Student: The starting design is a nanobody against a pyridoxamine 5'-phosphate oxidase-like FMN-binding protein from Halobacteria. How does it sit?

Target: MTDKLSQEEINTLLYESGVGVLALTDGTEAYSIPESFGYDGEKVYFQFVYTANSKKMRFLETTETATLTVYDENPTRSVLVQGSIEPVPGEDETKAATAIAENASIPTLNVYTETTPDEFTMDYYRLEPTAISGRQFSAFTPTPDDR

Starting design: QVQLVESGGGLVQPGGSLRLSCAASGFNFNKSIMNWVRQPPGKGLEWVSGILNHGSFKTYADSVEGRFTIIRDNDKKMVYLQMTSLKTEDTAVYYCATDLGNIDPEVLSKMKVKSEGQGTQVTVSS

This is the structural model for those sequences.
Amino acid sequence: MTDKLSQEEINTLLYESGVGVLALTDGTEAYSIPESFGYDGEKVYFQFVYTANSKKMRFLETTETATLTVYDENPTRSVLVQGSIEPVPGEDETKAATAIAENASIPTLNVYTETTPDEFTMDYYRLEPTAISGRQFSAFTPTPDDR
Amino acid sequence: QVQLVESGGGLVQPGGSLRLSCAASGFNFNKSIMNWVRQPPGKGLEWVSGILNHGSFKTYADSVEGRFTIIRDNDKKMVYLQMTSLKTEDTAVYYCATDLGNIDPEVLSKMKVKSEGQGTQVTVSS
């Protein structure tokens, strides 16, 4: 049994989670990847680090509507955020950086680079939602087959 | 302070199996994406597999999909990599890693593991 989440519950989950699965497409293939994100109450922010050969960035170019799925437990909840992903304009980069820095999940990177190679690109992107929905899964629902 | 301790490596013949373990401490493990990365001899880091904080979504590099399984135990703060059908190309030092953020796999090849962390050596040789 599922209940629809209120907007306040959706916002709380997005503020508290900071990780989700981003789904992109090239029109025939679906490409789903875990991503860290920031949330400012309106838009979702990413700081992508990539090269010219990035599969993610190619799929981003062909994706009109991306989907970010955020899942958490206790209670079991999911939020689906759908919208376009666009580069963050320069005047909004501080807003993006702030939202990402307030990410409730603390990514502790145990990898590094001594110098940033010229082929690396580090850009802020934002998902501008056109639809957001959330569900809470009830404990009264029978256990599904393990899949 | 983050600590990640890998174990379970060894010498194995092609077609063999191994299970790697990673003990994690010093951070909010239950809220973190976890990853396995590897460094083949003379090469940069290569992403192997990732798993969401609740274990409900798993991703694999094309080269290992169907052969490797990533598993996490949030109560024990452990991540595992079950490897089967091992090939000589799988020879590498394996490291567990935390959330790699939004870093693409090909960027990883130009990066290094921060700690003098041991990793665990997997050698696949006849």

Tutor: Numbering sequentially along each chain, binder residues 31 to 59 meet the target around Val21, Pro34 and Tyr71. The binder's long loop, roughly 98 to 114, reaches target Ser36, Val49 and Phe120 and runs alongside target Asn110 to Tyr112. All structures and changes in binding here are computed, not measured. Each variant builds on the working design, the best so far, and replaces it only by coming out ahead.

Student: What do V107L and K114G do?

Tutor: Binder Val107 rests on target Val49, Tyr50 and Phe120, while Lys114 contacts target Leu109, Asn110 and Tyr112. The variant is predicted to bind far worse. Leucine adds target Thr51, but glycine keeps only a backbone hydrogen bond to Asn110. Lost lysine packing or leucine's bulk could be responsible.

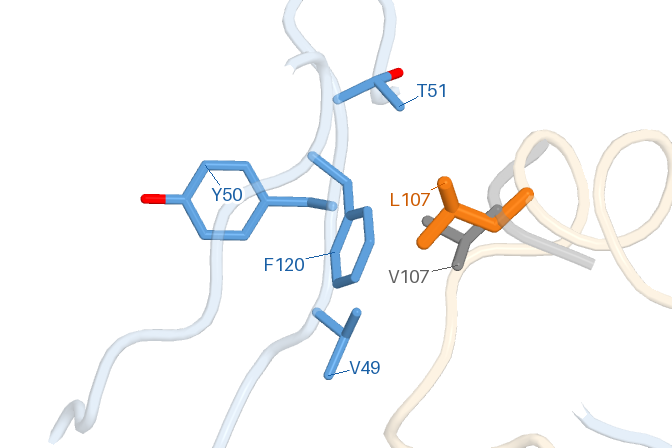
V107L, with the old side chain gray, the new one orange, and target Val49, Tyr50, Thr51 and Phe120 blue. These views use one predicted model apiece and draw its polar contacts as dashes; some don't hold up in repeat predictions, and the text doesn't count them.

Student: And N102F with V107L?

Tutor: Binder Asn102 hydrogen-bonds to target Glu35, Ser36, Gln47, Val49 and Lys56, and Val107 also touches Val49. This pair is strongly disfavored by the calculation. Phe102 shifts to target Ile33 and Pro34, and Leu107 trades target Tyr50 for Thr51. The ring may be too bulky for the asparagine's site.

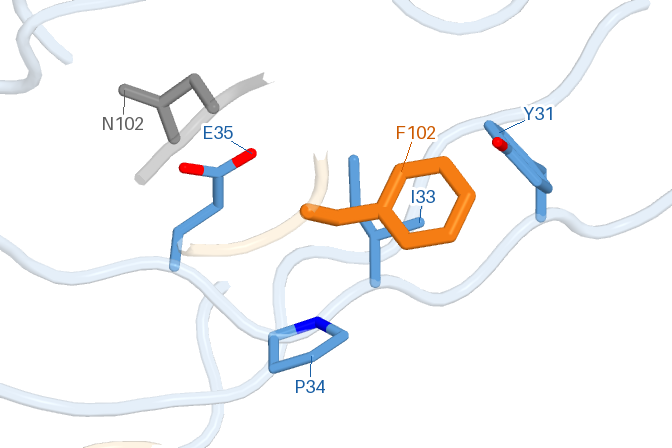
N102F near target Ile33, Pro34 and Glu35, with the old binder laid onto the new pose.

Student: What about G101Q and L108T?

Tutor: Binder Gly101 grazes target Glu35, Ser36 and Leu109, and Leu108 lies against target Val111. The variant comes out far behind in the prediction. Gln101 hydrogen-bonds to Ser36, binder Asp99 loses its bond there, and Thr108 has no consistent partner. The new bond may not repay the lost hydrophobic contact.

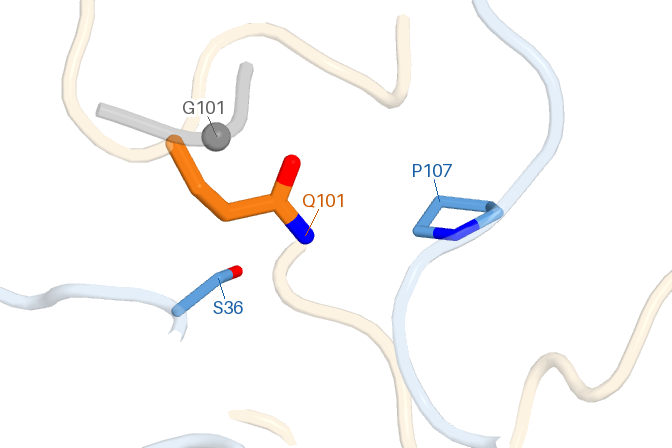
G101Q beside target Ser36 and Pro107.

Student: How do S56F and T98K fare?

Tutor: Binder Ser56 touches target Tyr71, and Thr98 hydrogen-bonds to target Thr108 and Asn110. This variant is predicted to bind better and becomes the working design. Phe56 spans target Val21 and Tyr71, while Lys98 stays against Thr108 and bonds to the backbone of target Ile106. Covering nonpolar surface and reaching a backbone carbonyl could both help, but neither effect is isolated.

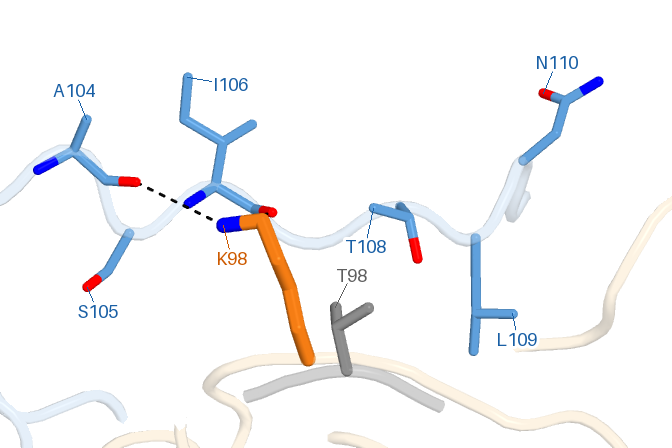
T98K along target Ala104 to Asn110.

Student: From there, what about F56S with K114G?

Tutor: Binder Phe56 covers target Val21 and Tyr71, and Lys114 lies along target Asn110 and Tyr112. The change is computed to be highly unfavorable. Ser56 only brushes Tyr71, and Gly114 loses the backbone bond to Asn110. Both patches probably suffer from reduced packing.

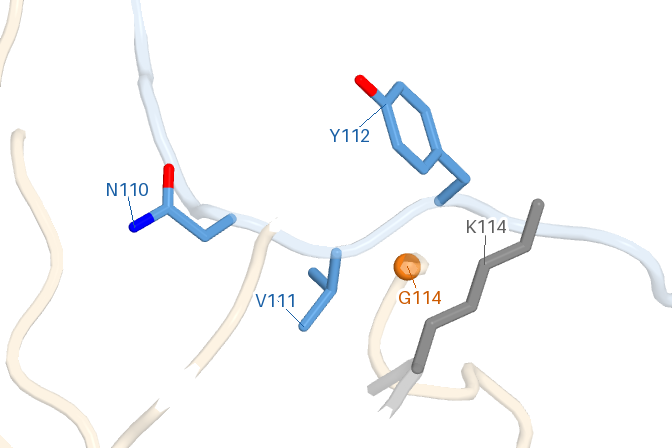
K114G near target Asn110, Val111 and Tyr112, with the old binder laid onto the new pose.

Student: And L52H with V107L?

Tutor: Binder Leu52 sits on target Gly20 and Pro34, and Val107 on target Val49, Tyr50 and Phe120. The pair is predicted to be strongly deleterious. No reliable pose emerges, so contacts cannot explain it.

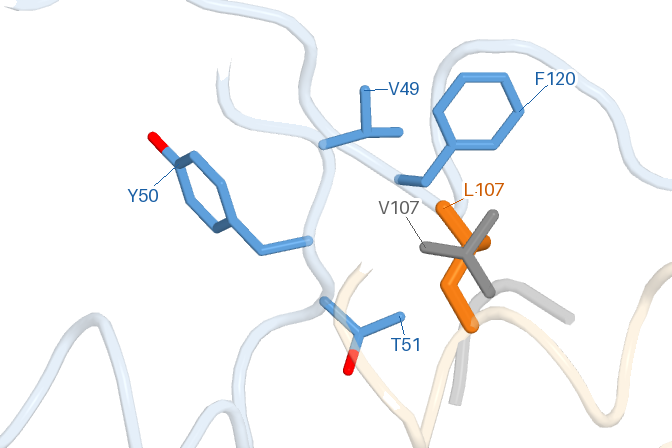
V107L among target Val49, Tyr50, Thr51 and Phe120.

Student: What happens with H54Q and N102F?

Tutor: Binder His54 contacts target Tyr71, Asp72 and Glu73, while Asn102 bonds around target Glu35 and Gln47. Predicted binding is much worse. Gln54 retains only Asp72, hydrogen bond included, and Phe102 moves toward target Tyr31 and Ile33. Losing histidine's flat packing surface may add to a poor aromatic fit at 102.

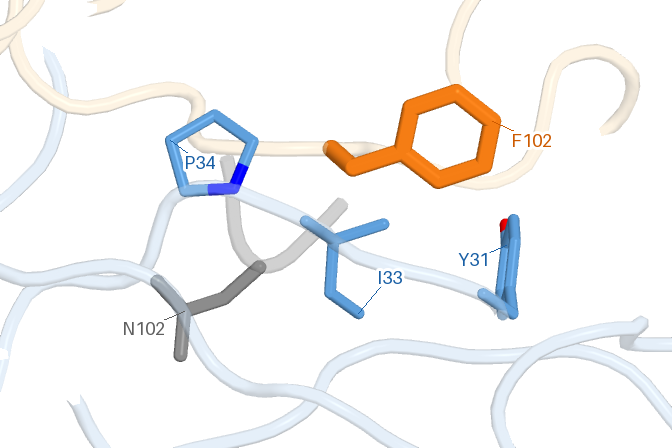
N102F near target Tyr31, Ile33 and Pro34, with the old binder laid onto the new pose.

Student: How about T59A and V113L?

Tutor: Binder Thr59 leans on target Pro34, and Val113 skims target Leu109 to Tyr112. The calculation heavily disfavors this variant. Leu113 gains packing against target Val111, but Ala59 lets go of Pro34, possibly the more valuable contact.

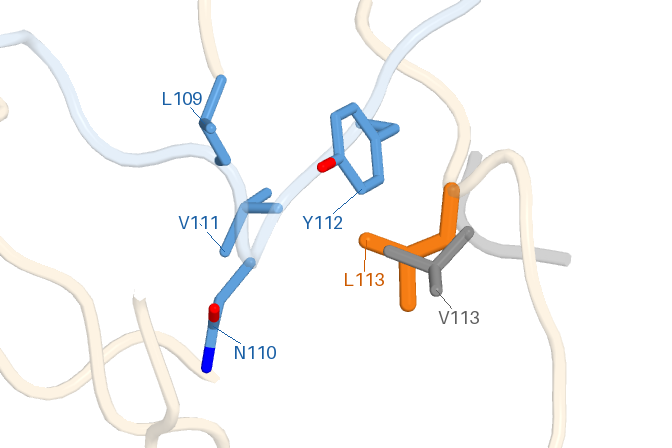
V113L beside target Leu109 to Tyr112.

Student: What of D99G with K114R?

Tutor: Binder Asp99 hydrogen-bonds to target Ser105, and Lys114 contacts target Asn110 and Tyr112. In the prediction, this falls far behind. Arginine preserves lysine's contacts, but Gly99 loses Ser105, and binder His54 loses its bond to target Asp72. Glycine may make the loop too flexible.

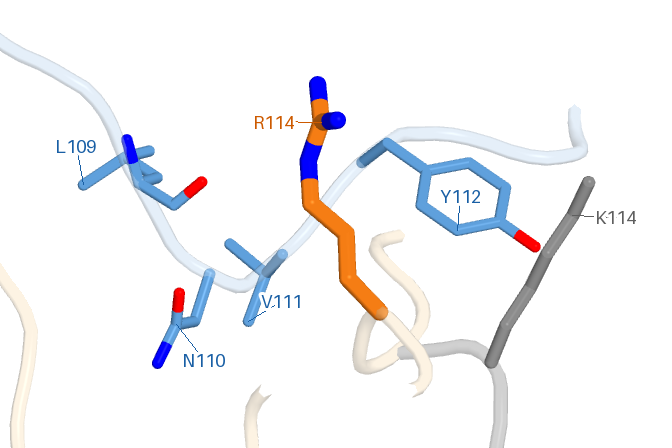
K114R beside target Leu109 to Tyr112.

Student: And G101A with V107N?

Tutor: Binder Gly101 lightly touches target Pro34, Glu35 and Lys56, and Val107 occupies the target's Val49 patch. These substitutions are computed to be very unfavorable, and the binder's placement is uncertain. A polar amide may suit that hydrophobic patch poorly, though no contacts confirm this.

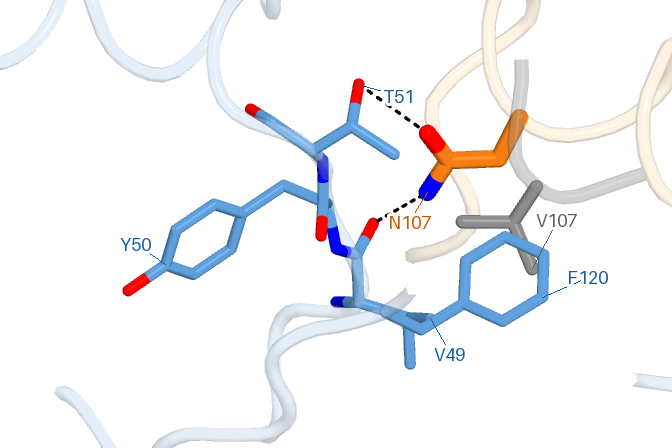
V107N among target Val49, Tyr50, Thr51 and Phe120.

Student: What do F56L and F57V do?

Tutor: Binder Phe56 covers target Val21 and Tyr71, and Phe57 covers target Val21 and Ser32 to Pro34. The variant is predicted to bind much worse, with no dependable pose. Smaller side chains plausibly cannot cover the surface as the rings do.

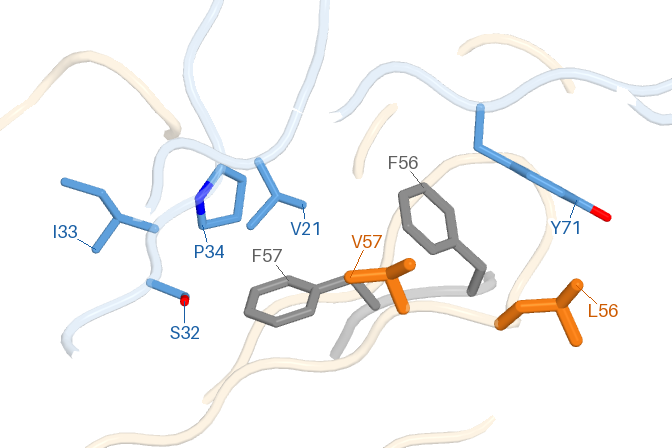
F56L and F57V near target Val21, Ser32, Ile33, Pro34 and Tyr71.

Student: How do D104F and K110E fare?

Tutor: Binder Asp104 touches target Tyr50 and bonds to target Val49 and Ser54, while Lys110 forms a salt bridge with target Glu119. The pair is strongly disfavored by the calculation. Phe104 packs broadly, including on target Phe48 and Met57, but Glu110 makes no lasting contact. Repulsion from Glu119 and the lost Ser54 bond may outweigh the added packing.

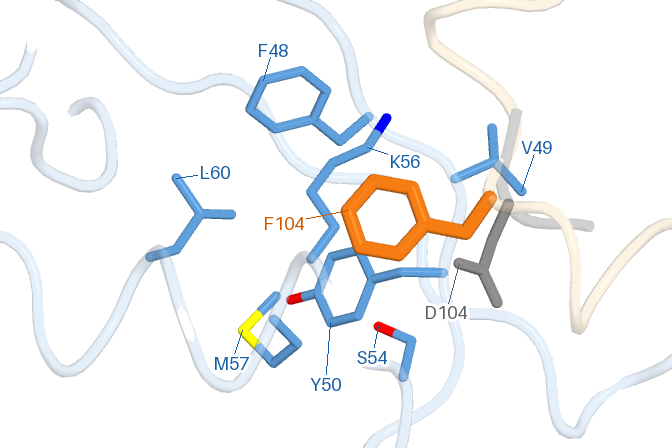
D104F among target Phe48, Val49, Tyr50, Ser54, Lys56 and Met57.

Student: What about V107L and K114G on this working design?

Tutor: Binder Val107 still meets target Val49, Tyr50 and Phe120, and Lys114 meets target Asn110 and Tyr112. Again the pair comes out far behind in the prediction. Leu107 exchanges Tyr50 for target Thr51, and Gly114 loses its backbone bond, so both sites probably fit less well.

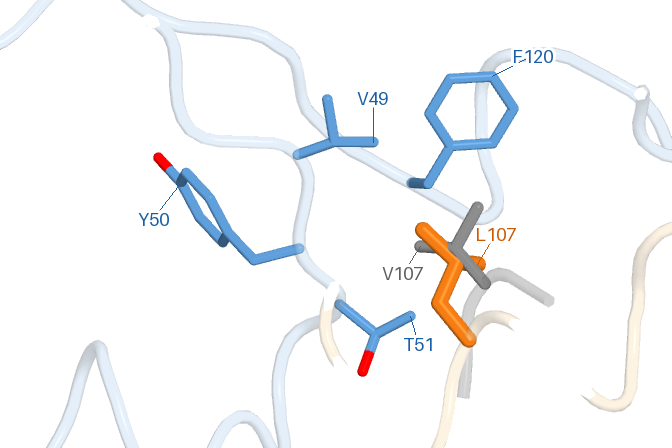
V107L beside target Val49, Tyr50, Thr51 and Phe120.

Student: And D104G with V107K?

Tutor: Binder Asp104 and Val107 both contact target Val49 and Tyr50. Replacing them is predicted to be highly deleterious, and the pose is unresolved. A looser loop and a charge on hydrophobic surface are possible causes.

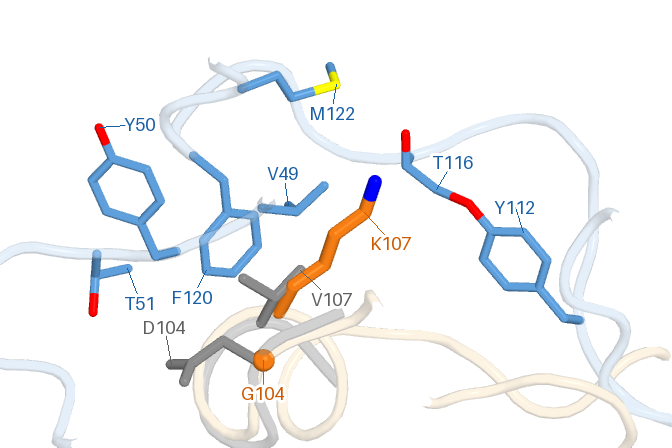
V107K and D104G near target Val49, Tyr50, Thr51 and Phe120.

Student: What happens with I33W and D99N?

Tutor: Binder Ile33 nestles against target Val19, Pro34 and Glu35, and Asp99 bonds to target Ser105. Binding is predicted to be far worse. There is no trustworthy pose to inspect, but tryptophan may be too large here.

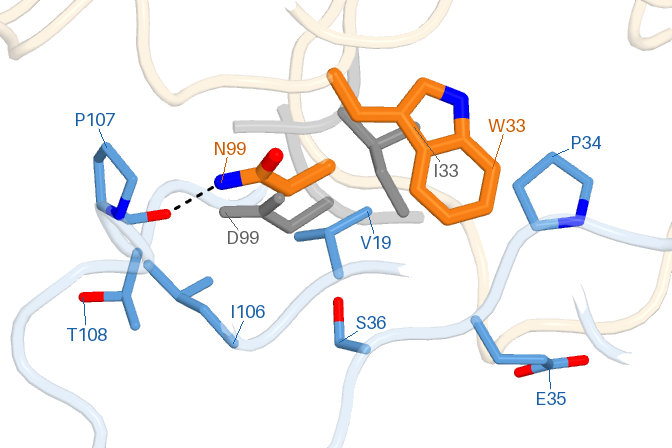
I33W and D99N near target Val19, Pro34, Glu35 and Pro107.

Student: How about N102Y and D104R?

Tutor: Binder Asn102 bonds to target Glu35, Ser36, Gln47 and Val49, and Asp104 to target Val49 and Ser54. The result is computed to be very unfavorable, without a credible placement. Tyrosine may crowd the site, and arginine may be repelled by target Lys56.

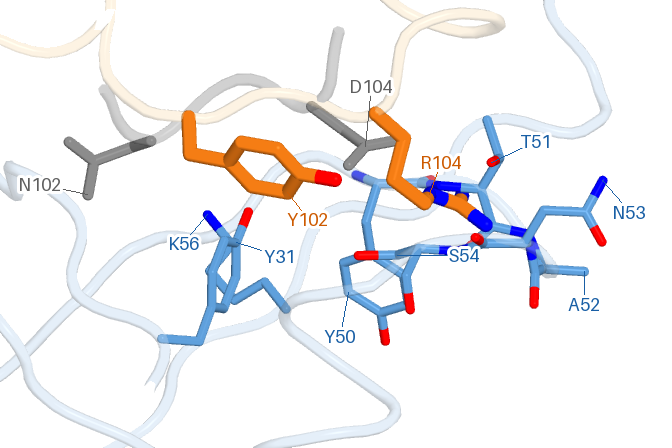
N102Y and D104R near target Tyr31, Tyr50, Ser54 and Lys56, with the variant laid onto the earlier design's pose.

Student: And D99L with N102Q?

Tutor: Binder Asp99 bonds to target Ser105, and Asn102 holds that same network around target Glu35. This variant is favored by the calculation and becomes the working design. Leu99 rests on target Pro107. Gln102 touches target Ile33 and uses its backbone to bond with target Pro34, Glu35 and Lys56, while binder Leu100 gains backbone bonding to target Ser36. Nonpolar packing and a resettled loop may explain the gain. Phe102 makes similar contacts in disfavored variants, so those at 102 alone do not account for it.

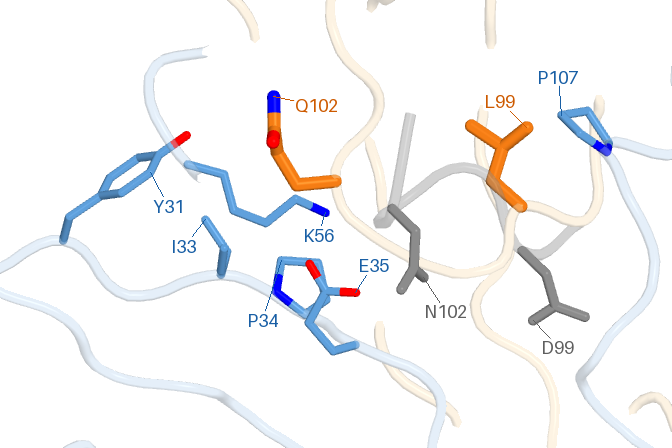
N102Q and D99L near target Ile33, Pro34, Glu35, Lys56 and Pro107, with the old binder laid onto the new pose.

Student: Which design is best overall?

Tutor: The one carrying S56F, T98K, D99L and N102Q. It is predicted to bind far better than the start, with a confidently modelled interface.

Final design: QVQLVESGGGLVQPGGSLRLSCAASGFNFNKSIMNWVRQPPGKGLEWVSGILNHGFFKTYADSVEGRFTIIRDNDKKMVYLQMTSLKTEDTAVYYCAKLLGQIDPEVLSKMKVKSEGQGTQVTVSS

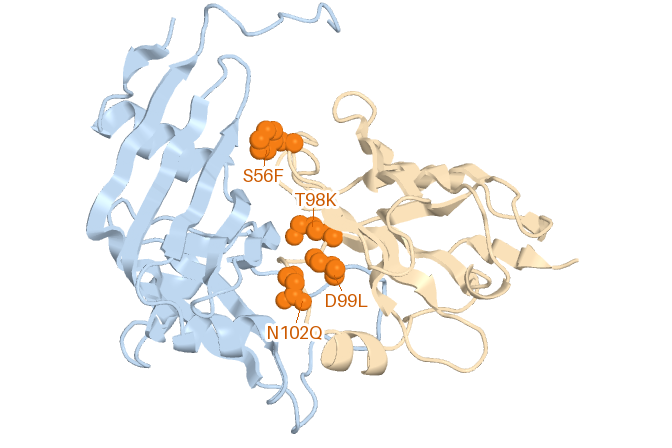
The final complex, with the target pale blue, the binder pale orange and side chains that differ from the start as orange spheres.

Student: So what does this target want from a binder?

Tutor: Substitutions come in pairs here, so single-position preferences are inferences. The predictions favor aromatic rings at binder 56 and 57, over target Tyr71, Val21 and Pro34, supported by binder Ile33, Leu52 and His54. In the binder's long loop, they favor lysine at 98 reaching target Ser105, leucine at 99 on target Pro107, and an amide side chain at 102. They also favor keeping binder Asp104, compact Val107 against target Val49, Tyr50 and Phe120, Lys110 opposite target Glu119, and Lys114 along target Asn110.

They disfavor variants with aromatics at binder 33, 102 or 104, glycine at 99, 104 or 114, larger or polar residues at 107, or a negative charge at 110. Extra contact at one position does not ensure better predicted binding when another gives up its packing or charge pairing.